# Ribonuclease VapC minibinder: design log

Target, Ribonuclease VapC (bacterial): MNVVDTSGWLAYFAGEPNAKHFAPALQTPQELVVPTVTLYEVFKVVLRESSESAALQAVAAMQKGTVVDLSPKLALAASKLSLQHALPMADAIILATAQAFEATLWTQDAHFKGLDGVKYVVKK

Starting design: QFTEEEKQFALEALESFIEDSQEMADELERRAEEDPENGEAYRKGSKIFQNFVKSYREYKKALEKL

Predicted complex (target, then binder):
């Protein structure tokens, strides 16, 4: 099972240098878990930086994976991770979701560097 | 069992997401009125953020009962 954070999705959609590192996880949707917070963040970024049509297309592509809502219990698990690892809230939610599914978290966000279950790549 | 600090942190984060999503929905509605040619696309975007607001408010209410 795989989770890709917001940074990985954006790199993939934009064709950034690291897109090749994220592509295997993103092109295997039967093993892909998508936290709803990641849908929110990708849609917001693509809408502001590109267009409504591009943002809707990005979300449609993401929904080919298994979308996981933020439950109250998952939110509290994320709170513990945020306090433990000094993670921003969105990052903590994504990591908590990955842990709940025993998934590998793929990212280029340095907040995750060195954490268990995370495959971090340096941006560029 | 979650601490009161952890619960409070989660409640504040949900409120922040709610506020950001509502602000975005309102912005997209305003753009729809200013640009009627693209109005339907902006209103669809606004609806997506309104659905996030609804979901996060429900989660916030459920968390308050824990």
């Amino acid at each position: 099972m795989n989770v890709v954070d917001t940074s990985g999705w954006l790199a993939y959609f934009a064709g950034e240098p690291n897109a090749k590192h994220f592509a295997p996880a993103l092109q295997t949707p039967q093993e892909l878990v998508v936290p709803t917070v990641t849908l929110y963040e990708v849609f917001k970024v693509v809408l502001r930086e590109s267009s409504e049509s591009a943002a809707l297309q990005a979300v449609a592509a993401m929904q080919k994976g298994t979308v996981v809502d933020l439950s109250p219990k998952l939110a509290l698990a994320a709170s513990k991770l945020s306090l433990q690892h000094a993670l921003p809230m969105a990052d903590a939610i994504i990591l908590a979701t990955a842990q709940a599914f025993e998934a590998t978290l793929w990212t280029q966000d340095a907040h995750f560097k060195g954490l268990d279950g995370v495959k971090y790549v340096v941006k560029k | 069992q979650f601490t009161e600090e952890e619960k409070q942190f989660a409640l504040e984060a949900l409120e922040s997401f709610i506020e950001d999503s509502q602000e975005m929905a309102d912005e997209l509605e305003r753009r729809a009125e200013e640009d009627p040619e693209n109005g339907e696309a902006y209103r669809k975007g606004s609806k997506i953020f309104q659905n996030f607001v609804k979901s996060y408010r429900e989660y916030k209410k459920a968390l308050e009962k824990l």

Every structure and every effect on binding described here was computed by a model; none was measured in an experiment.

## G45V + Y59Q

The first candidate put valine at Gly45 and glutamine at Tyr59, both in the binder's second helix. It was a better predicted binder than the starting design and became the baseline. The start had no reliable modelled pose, so the old contacts of these two residues are unknown. In the new model, Val45 sat against the target's Phe43 and Leu56, while Gln59 lay against Ser71 and Pro72. Valine probably helped by offering a greasy surface where glycine has no side chain, but the two changes were not separated.

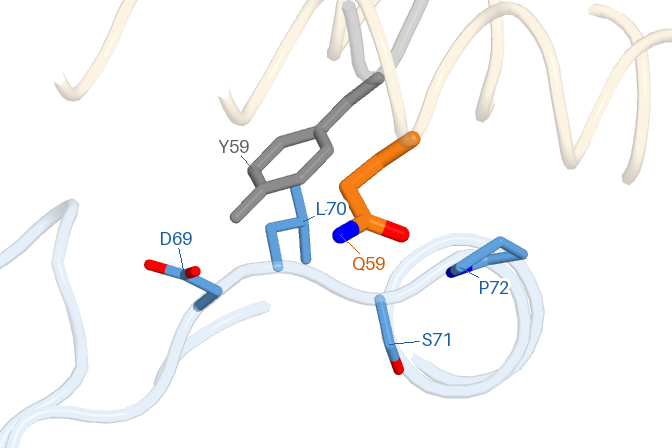
Close-up of Y59Q, with the old side chain in gray, the new one in orange and target residues Asp69, Leu70, Ser71 and Pro72 in blue. Dashes in these pictures mark polar contacts in a single prediction; the text goes by what most predictions agree on, which may be fewer bonds.

## E5F + E6Y

This candidate replaced two neighbouring acids in the binder's first helix with aromatics. Predicted binding was much reduced, and the baseline stayed. There, Glu5 touched the target's Leu83, and Glu6 lay along Lys80 and Leu83 while its backbone hydrogen-bonded to Ser79. The candidate itself had no dependable pose, so its new contacts can't be read. One likely factor is the loss of negative charge beside the target's Lys80.

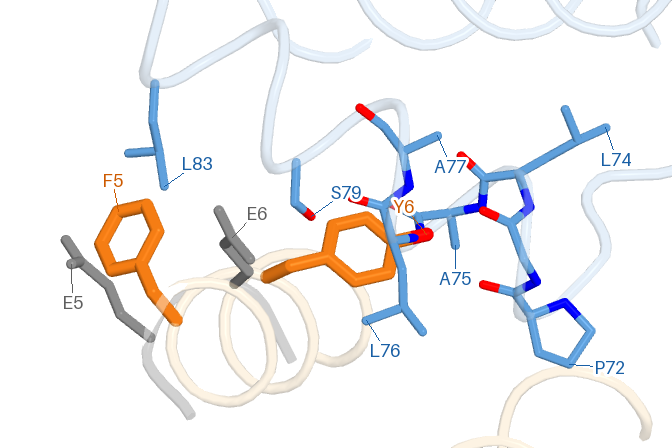
Close-up of E5F and E6Y laid onto the earlier pose, with target residues including Ser79 and Leu83.

## E5L + N38E

Here Glu5 became leucine, and Asn38, in the loop between the helices, became glutamate. The candidate was expected to bind less well than the baseline, which was kept. Glu5 had rested on the target's Leu83, whereas Asn38 had made no lasting contact with the target. A greasy leucine might seem a natural partner for Leu83, yet the pair lost. The contacts don't explain why, or which change was responsible.

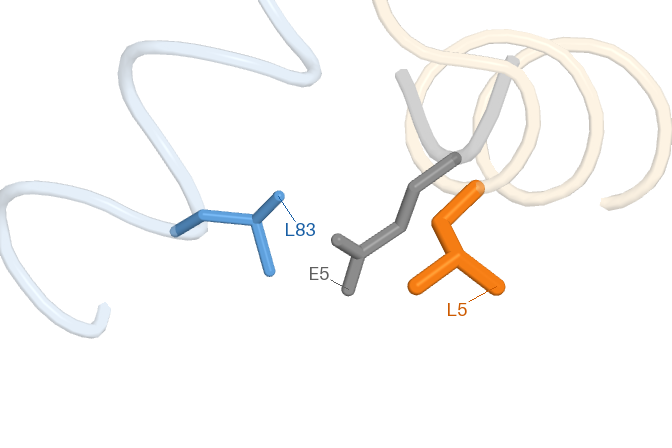
Close-up of E5L beside target residue Leu83.

## F2S + E5I + A13L

Three changes came together: serine at Phe2 in the opening loop, then isoleucine at Glu5 and leucine at Ala13 in the first helix. The modelled interaction got much weaker, so the baseline was unchanged. In it, Phe2 covered the target's Leu76 and the carbon chain of Lys80, Glu5 met Leu83, and Ala13 fitted against Met89. Serine is small and polar, and probably could not replace the greasy cover of Phe2. How much the other two changes mattered is unknown.

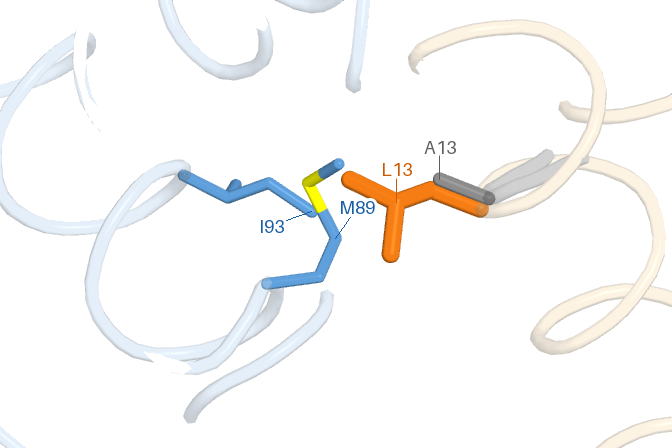
Close-up of A13L laid onto the earlier pose, with target residues Met89 and Ile93.

## Q1M + F17Y

This candidate carried methionine at Gln1, the first residue, and tyrosine at Phe17 in the first helix. It was a far poorer predicted binder, and the baseline stood. Gln1 had only grazed the target's Lys80. Phe17 was much more engaged, nestling among Val37, Leu70, Ala90 and Ile93. Tyrosine keeps the ring but adds a polar hydroxyl, which may be unwelcome among such greasy neighbours.

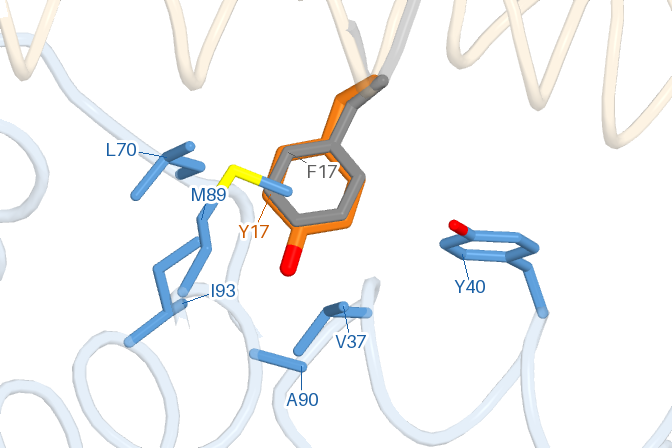
Close-up of F17Y, with target residues including Val37, Leu70, Ala90 and Ile93.

## E5D + A41L + F49L

Glu5 was shortened to aspartate, while Ala41 and Phe49, both in the second helix, became leucine. Predicted binding dropped sharply, and the baseline carried on. Phe49 had been in contact with the target's Tyr40 and Phe43, Glu5 with Leu83, and Ala41 only lightly with Leu56. Leucine is greasy but not aromatic, so it may have been a weaker partner for the two target rings. The three effects can't be told apart.

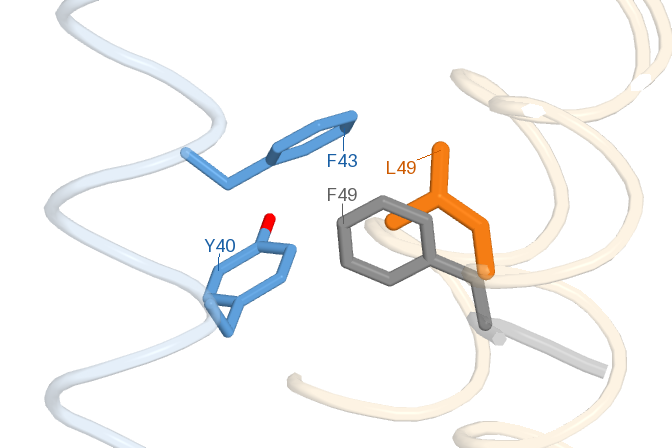
Close-up of F49L, with target residues Tyr40 and Phe43.

## A10I + F52W

Two residues were enlarged: Ala10 in the first helix to isoleucine, and Phe52 in the second to tryptophan. The change was expected to hurt binding badly, and the baseline was retained. Ala10 had sat on the target's Ala75, with its backbone hydrogen-bonded to Ser79; Phe52 had filled a place beside Thr36 and Leu39. Both new side chains are bulkier, and there may have been no room for one or both.

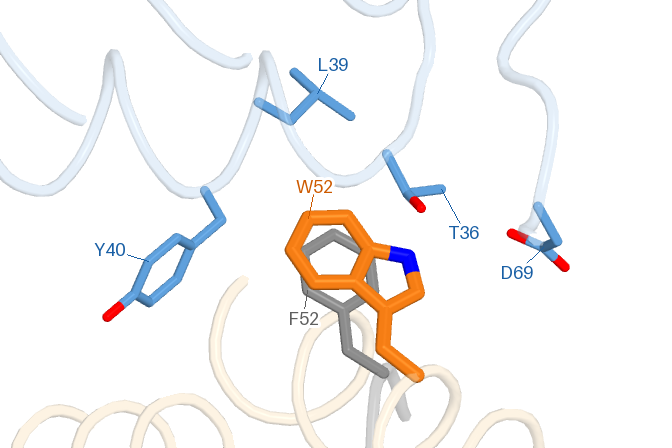
Close-up of F52W, with target residues including Thr36 and Leu39.

## E6Q + F9R

In this candidate, two first-helix residues changed: Glu6 to glutamine and Phe9 to arginine. The predicted interaction was far weaker than the baseline's, which remained in place. Phe9 had been lodged against the target's Ser79, Ser82 and Met89, and Glu6 had neighboured Lys80 and Leu83. Arginine brings a positive charge to a spot where a greasy ring had met Met89, a plausible cause of trouble. Glutamine also removed the negative charge near Lys80, so the blame may be shared.

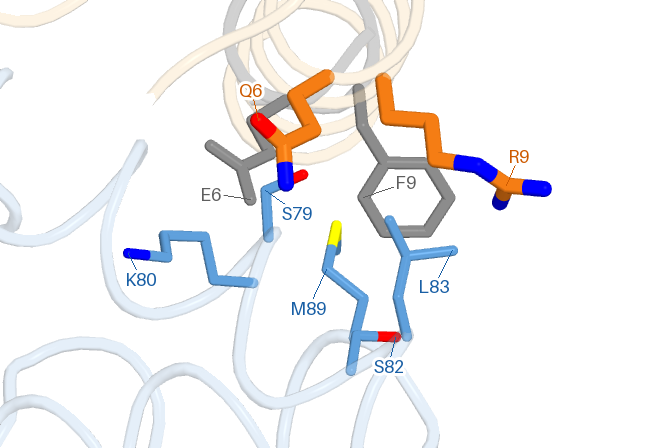
Close-up of E6Q and F9R, with target residues including Ser79, Lys80 and Met89.

## M24E + L28M + F49L

Met24 became glutamate and Leu28 methionine, both in the first helix, alongside leucine at Phe49 in the second. Predicted binding was heavily reduced, and the baseline did not move. Met24 had lain against the target's Phe43, Lys44 and Leu47, with Leu28 also reaching Phe43 and Phe49 touching Tyr40 and Phe43. A charged glutamate is probably a poor match for Phe43 and Leu47, even with Lys44 nearby. The grouping leaves each change's share open.

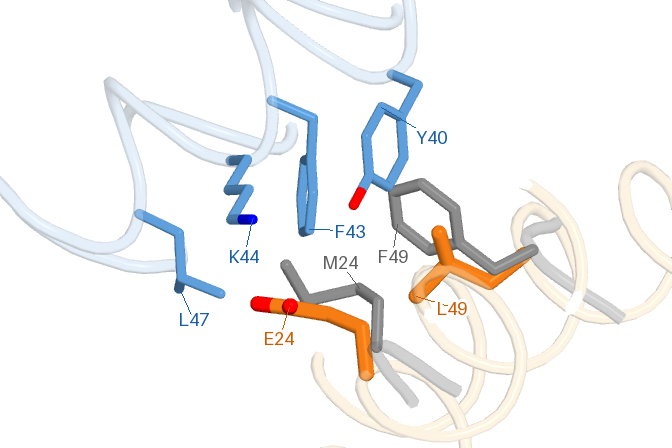
Close-up of M24E and F49L, with target residues Tyr40, Phe43, Lys44 and Leu47.

## F49S

This candidate made a single change, from phenylalanine to serine at position 49 of the second helix. It was a far poorer predicted binder than the baseline, which was kept. With nothing else altered, the loss belongs to this position. Phe49 had supplied an aromatic surface to the target's Tyr40 and Phe43; serine is too small and polar to offer the same, which likely accounts for the drop.

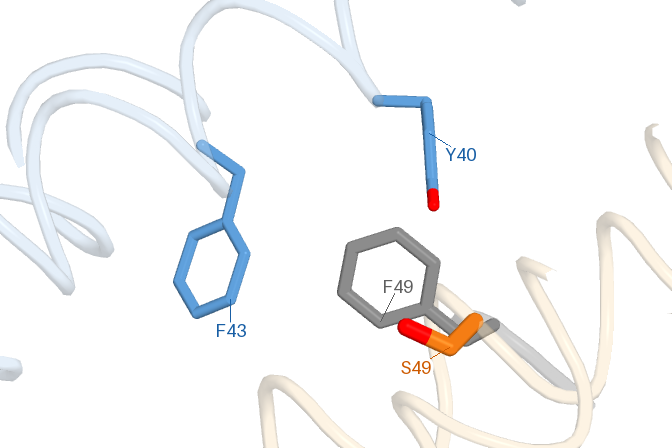
Close-up of F49S, with target residues Tyr40 and Phe43.

## F9Y + F49L + S55A

Phe9 gained a hydroxyl as tyrosine, Phe49 became leucine, and Ser55, also in the second helix, became alanine. The modelled interaction was much weaker, leaving the baseline as it was. Phe9 had contacted the target's Ser79, Ser82 and Met89, Phe49 had contacted Tyr40 and Phe43, and Ser55 had just brushed Asp69. Losing the aromatic ring at 49 may have contributed, but this candidate can't show how much.

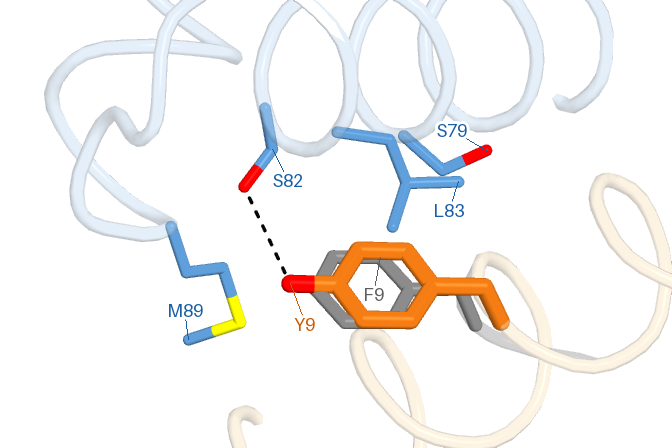
Close-up of F9Y, with target residues including Ser79, Ser82 and Met89.

## F2L

Only Phe2, in the opening loop, was altered here, to leucine. Predicted binding fell by a large margin, and the baseline held. Phe2 had spread over the target's Leu76 and Lys80. Leucine is also greasy, so greasiness alone was evidently not enough in the model; the broader, flat ring probably mattered.

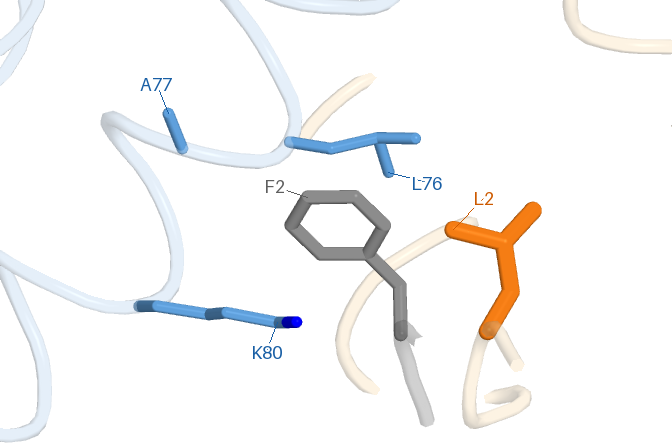
Close-up of F2L, with target residues Leu76, Ala77 and Lys80.

## L28A

Another single change trimmed Leu28, in the first helix, to alanine. Predicted binding was essentially unchanged, so the baseline was not replaced. Leu28 had leaned on the target's Phe43, and Ala28 no longer made a lasting contact. The lost contact would suggest a cost, but none was predicted, so this leucine seems to contribute little.

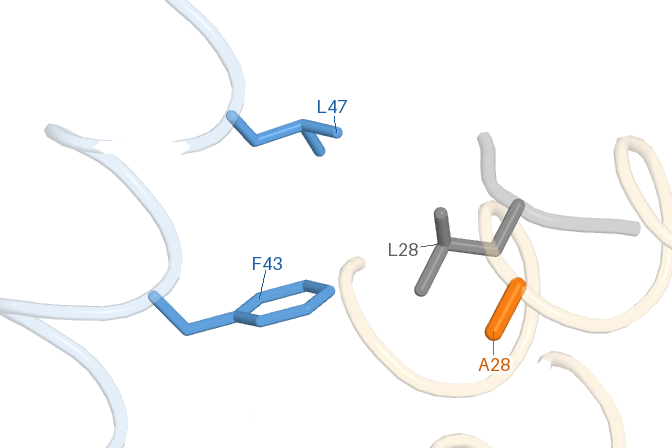
Close-up of L28A, with target residues Phe43 and Leu47.

## M24L + F49M + L63V

Three greasy residues were exchanged for other greasy ones: Met24 to leucine in the first helix, and Phe49 to methionine and Leu63 to valine in the second. The result was a poorer predicted binder, and the baseline stayed. Met24 had met the target's Phe43, Lys44 and Leu47, Phe49 had met Tyr40 and Phe43, and Leu63 had met Leu76. Greasiness was preserved throughout, so shape or the lost ring at 49 may be the issue.

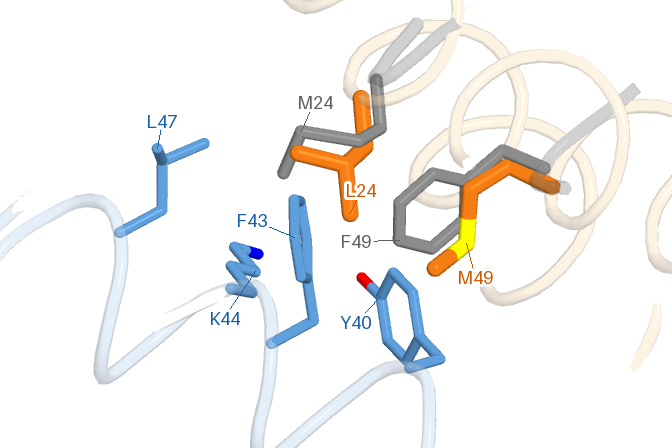
Close-up of M24L and F49M, with target residues Tyr40, Phe43, Lys44 and Leu47.

## K7I + S21T + E27F

This candidate changed three first-helix residues: Lys7 to isoleucine, Ser21 to threonine and Glu27 to phenylalanine. It was a far better predicted binder and became the new baseline. Lys7 had merely skimmed the target's Leu76, while Ile7 settled firmly against it. Glu27 had made no lasting contact; Phe27 reached Leu47. Thr21, like Ser21, stayed at the edge of Tyr40. Elsewhere, Met24 gained Tyr40, Phe49 gained Leu39 and Phe52 gained Val67. Swapping two charged side chains for greasy ones beside leucines probably helped, though the three changes were never tested apart.

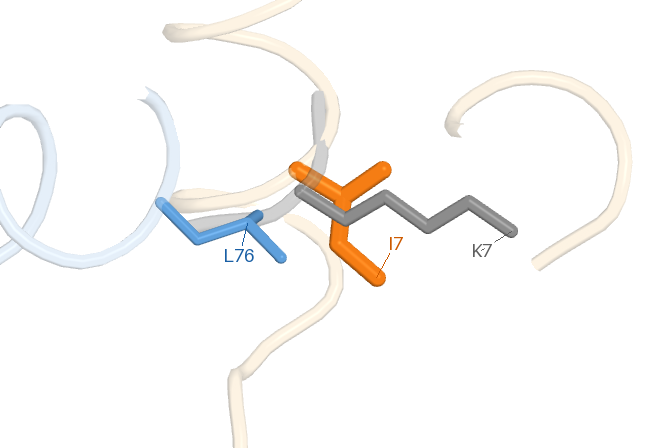
Close-up of K7I beside target residue Leu76.

## F2Q + E5Y + A41L

Against the new baseline, Phe2 became glutamine, Glu5 tyrosine and Ala41 leucine. The candidate was expected to bind far less well, and the baseline was retained. Phe2 had still covered the target's Leu76 and Lys80, Glu5 had touched Leu83, and Ala41 had lightly met Leu56. Polar glutamine was probably a poor substitute for the ring at position 2, in line with the loss from F2L alone. The other two changes remain unresolved.

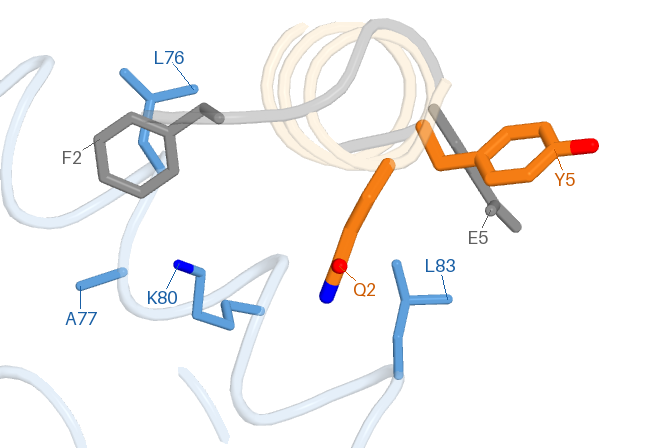
Close-up of F2Q and E5Y laid onto the earlier pose, with target residues Leu76, Ala77, Lys80 and Leu83.

## Y42F

One change removed the hydroxyl from Tyr42, in the second helix. Predicted binding improved, and this candidate became the baseline. Tyr42 had hydrogen-bonded to the target's Glu52 while its ring lay against Glu52 and Leu56. Phe42 gave up the hydrogen bond but kept both ring contacts. Thr21 now rested properly on Tyr40, while the hydrogen bond from Gln1's backbone to Lys80 disappeared. The hydroxyl may have cost more to bury than its bond returned.

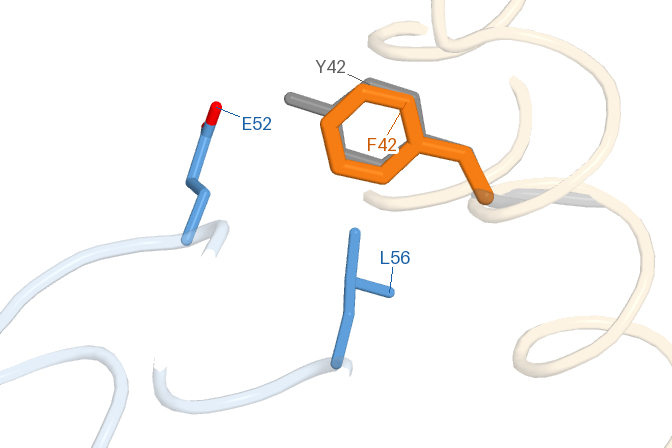
Close-up of Y42F, with target residues Glu52 and Leu56.

## F17L + K44N + L63V

Phe17 in the first helix became leucine, and in the second helix Lys44 became asparagine and Leu63 valine. Predicted binding was about the same, so the baseline was not replaced. Leu17 only lightly met the target's Val37, Leu70 and Ile93, which Phe17 had gripped more fully. Val63 kept Pro72 but lost Leu76, and position 44 touched nothing steadily in either version. Thr21 also lost Tyr40, while Ala62 gained Pro72. The contacts alone would suggest some loss, and they don't explain why none was predicted.

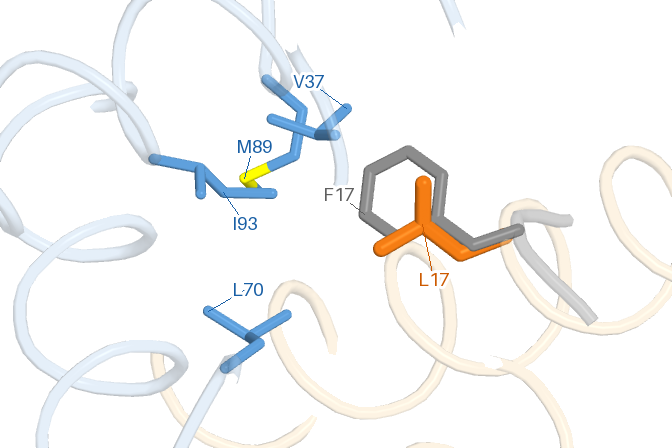
Close-up of F17L, with target residues Val37, Leu70, Met89 and Ile93.

## Final design

The Y42F candidate was the overall best. It combined G45V, Y59Q, K7I, S21T, E27F and Y42F, and was a far better predicted binder than the start.

Final design: QFTEEEIQFALEALESFIEDTQEMADFLERRAEEDPENGEAFRKVSKIFQNFVKSYREQKKALEKL

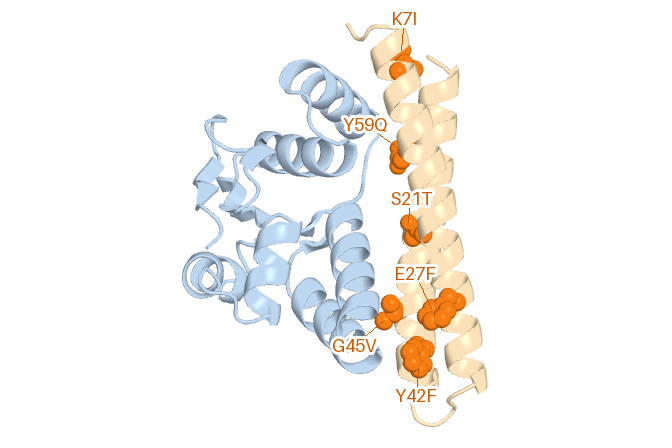
The whole final complex, with the target in pale blue, the binder in pale orange and the side chains that differ from the start as orange spheres.

## What this target wants from a binder

The predictions favor two helices and a short opening loop that present mostly greasy side chains, with aromatic rings at a few key places. The clearest evidence concerns Phe2, over the target's Leu76 and Lys80, and Phe49, beside Leu39, Tyr40 and Phe43. Changing either one alone, to leucine at 2 or serine at 49, brought a large predicted loss. Both are best kept as phenylalanine.

Greasy side chains also look suitable at 7, facing Leu76, at 27, facing Leu47, and at 45, near Phe43 and Leu56, although each arrived with other changes. At 42, phenylalanine was predicted to beat tyrosine, so a hydrogen bond to Glu52 is not worth pursuing there for its own sake.

Other advice is more tentative. Every candidate that altered Glu5, Glu6, Phe9, Ala10 or Met24 lost, but always in company. Keeping them is the cautious choice, especially acidic Glu6, which forms a salt bridge with Lys80 in the final model. Extra bulk at 10, 13, 41 and 52 appeared only in losing combinations.

Some positions look more forgiving. Leu28 could be cut to alanine with no predicted change, and Phe17 became leucine in a combination that held level, whereas tyrosine there featured in a large loss. The main things to avoid are polar or charged replacements on the greasy face, and assuming that any greasy side chain can stand in for a ring.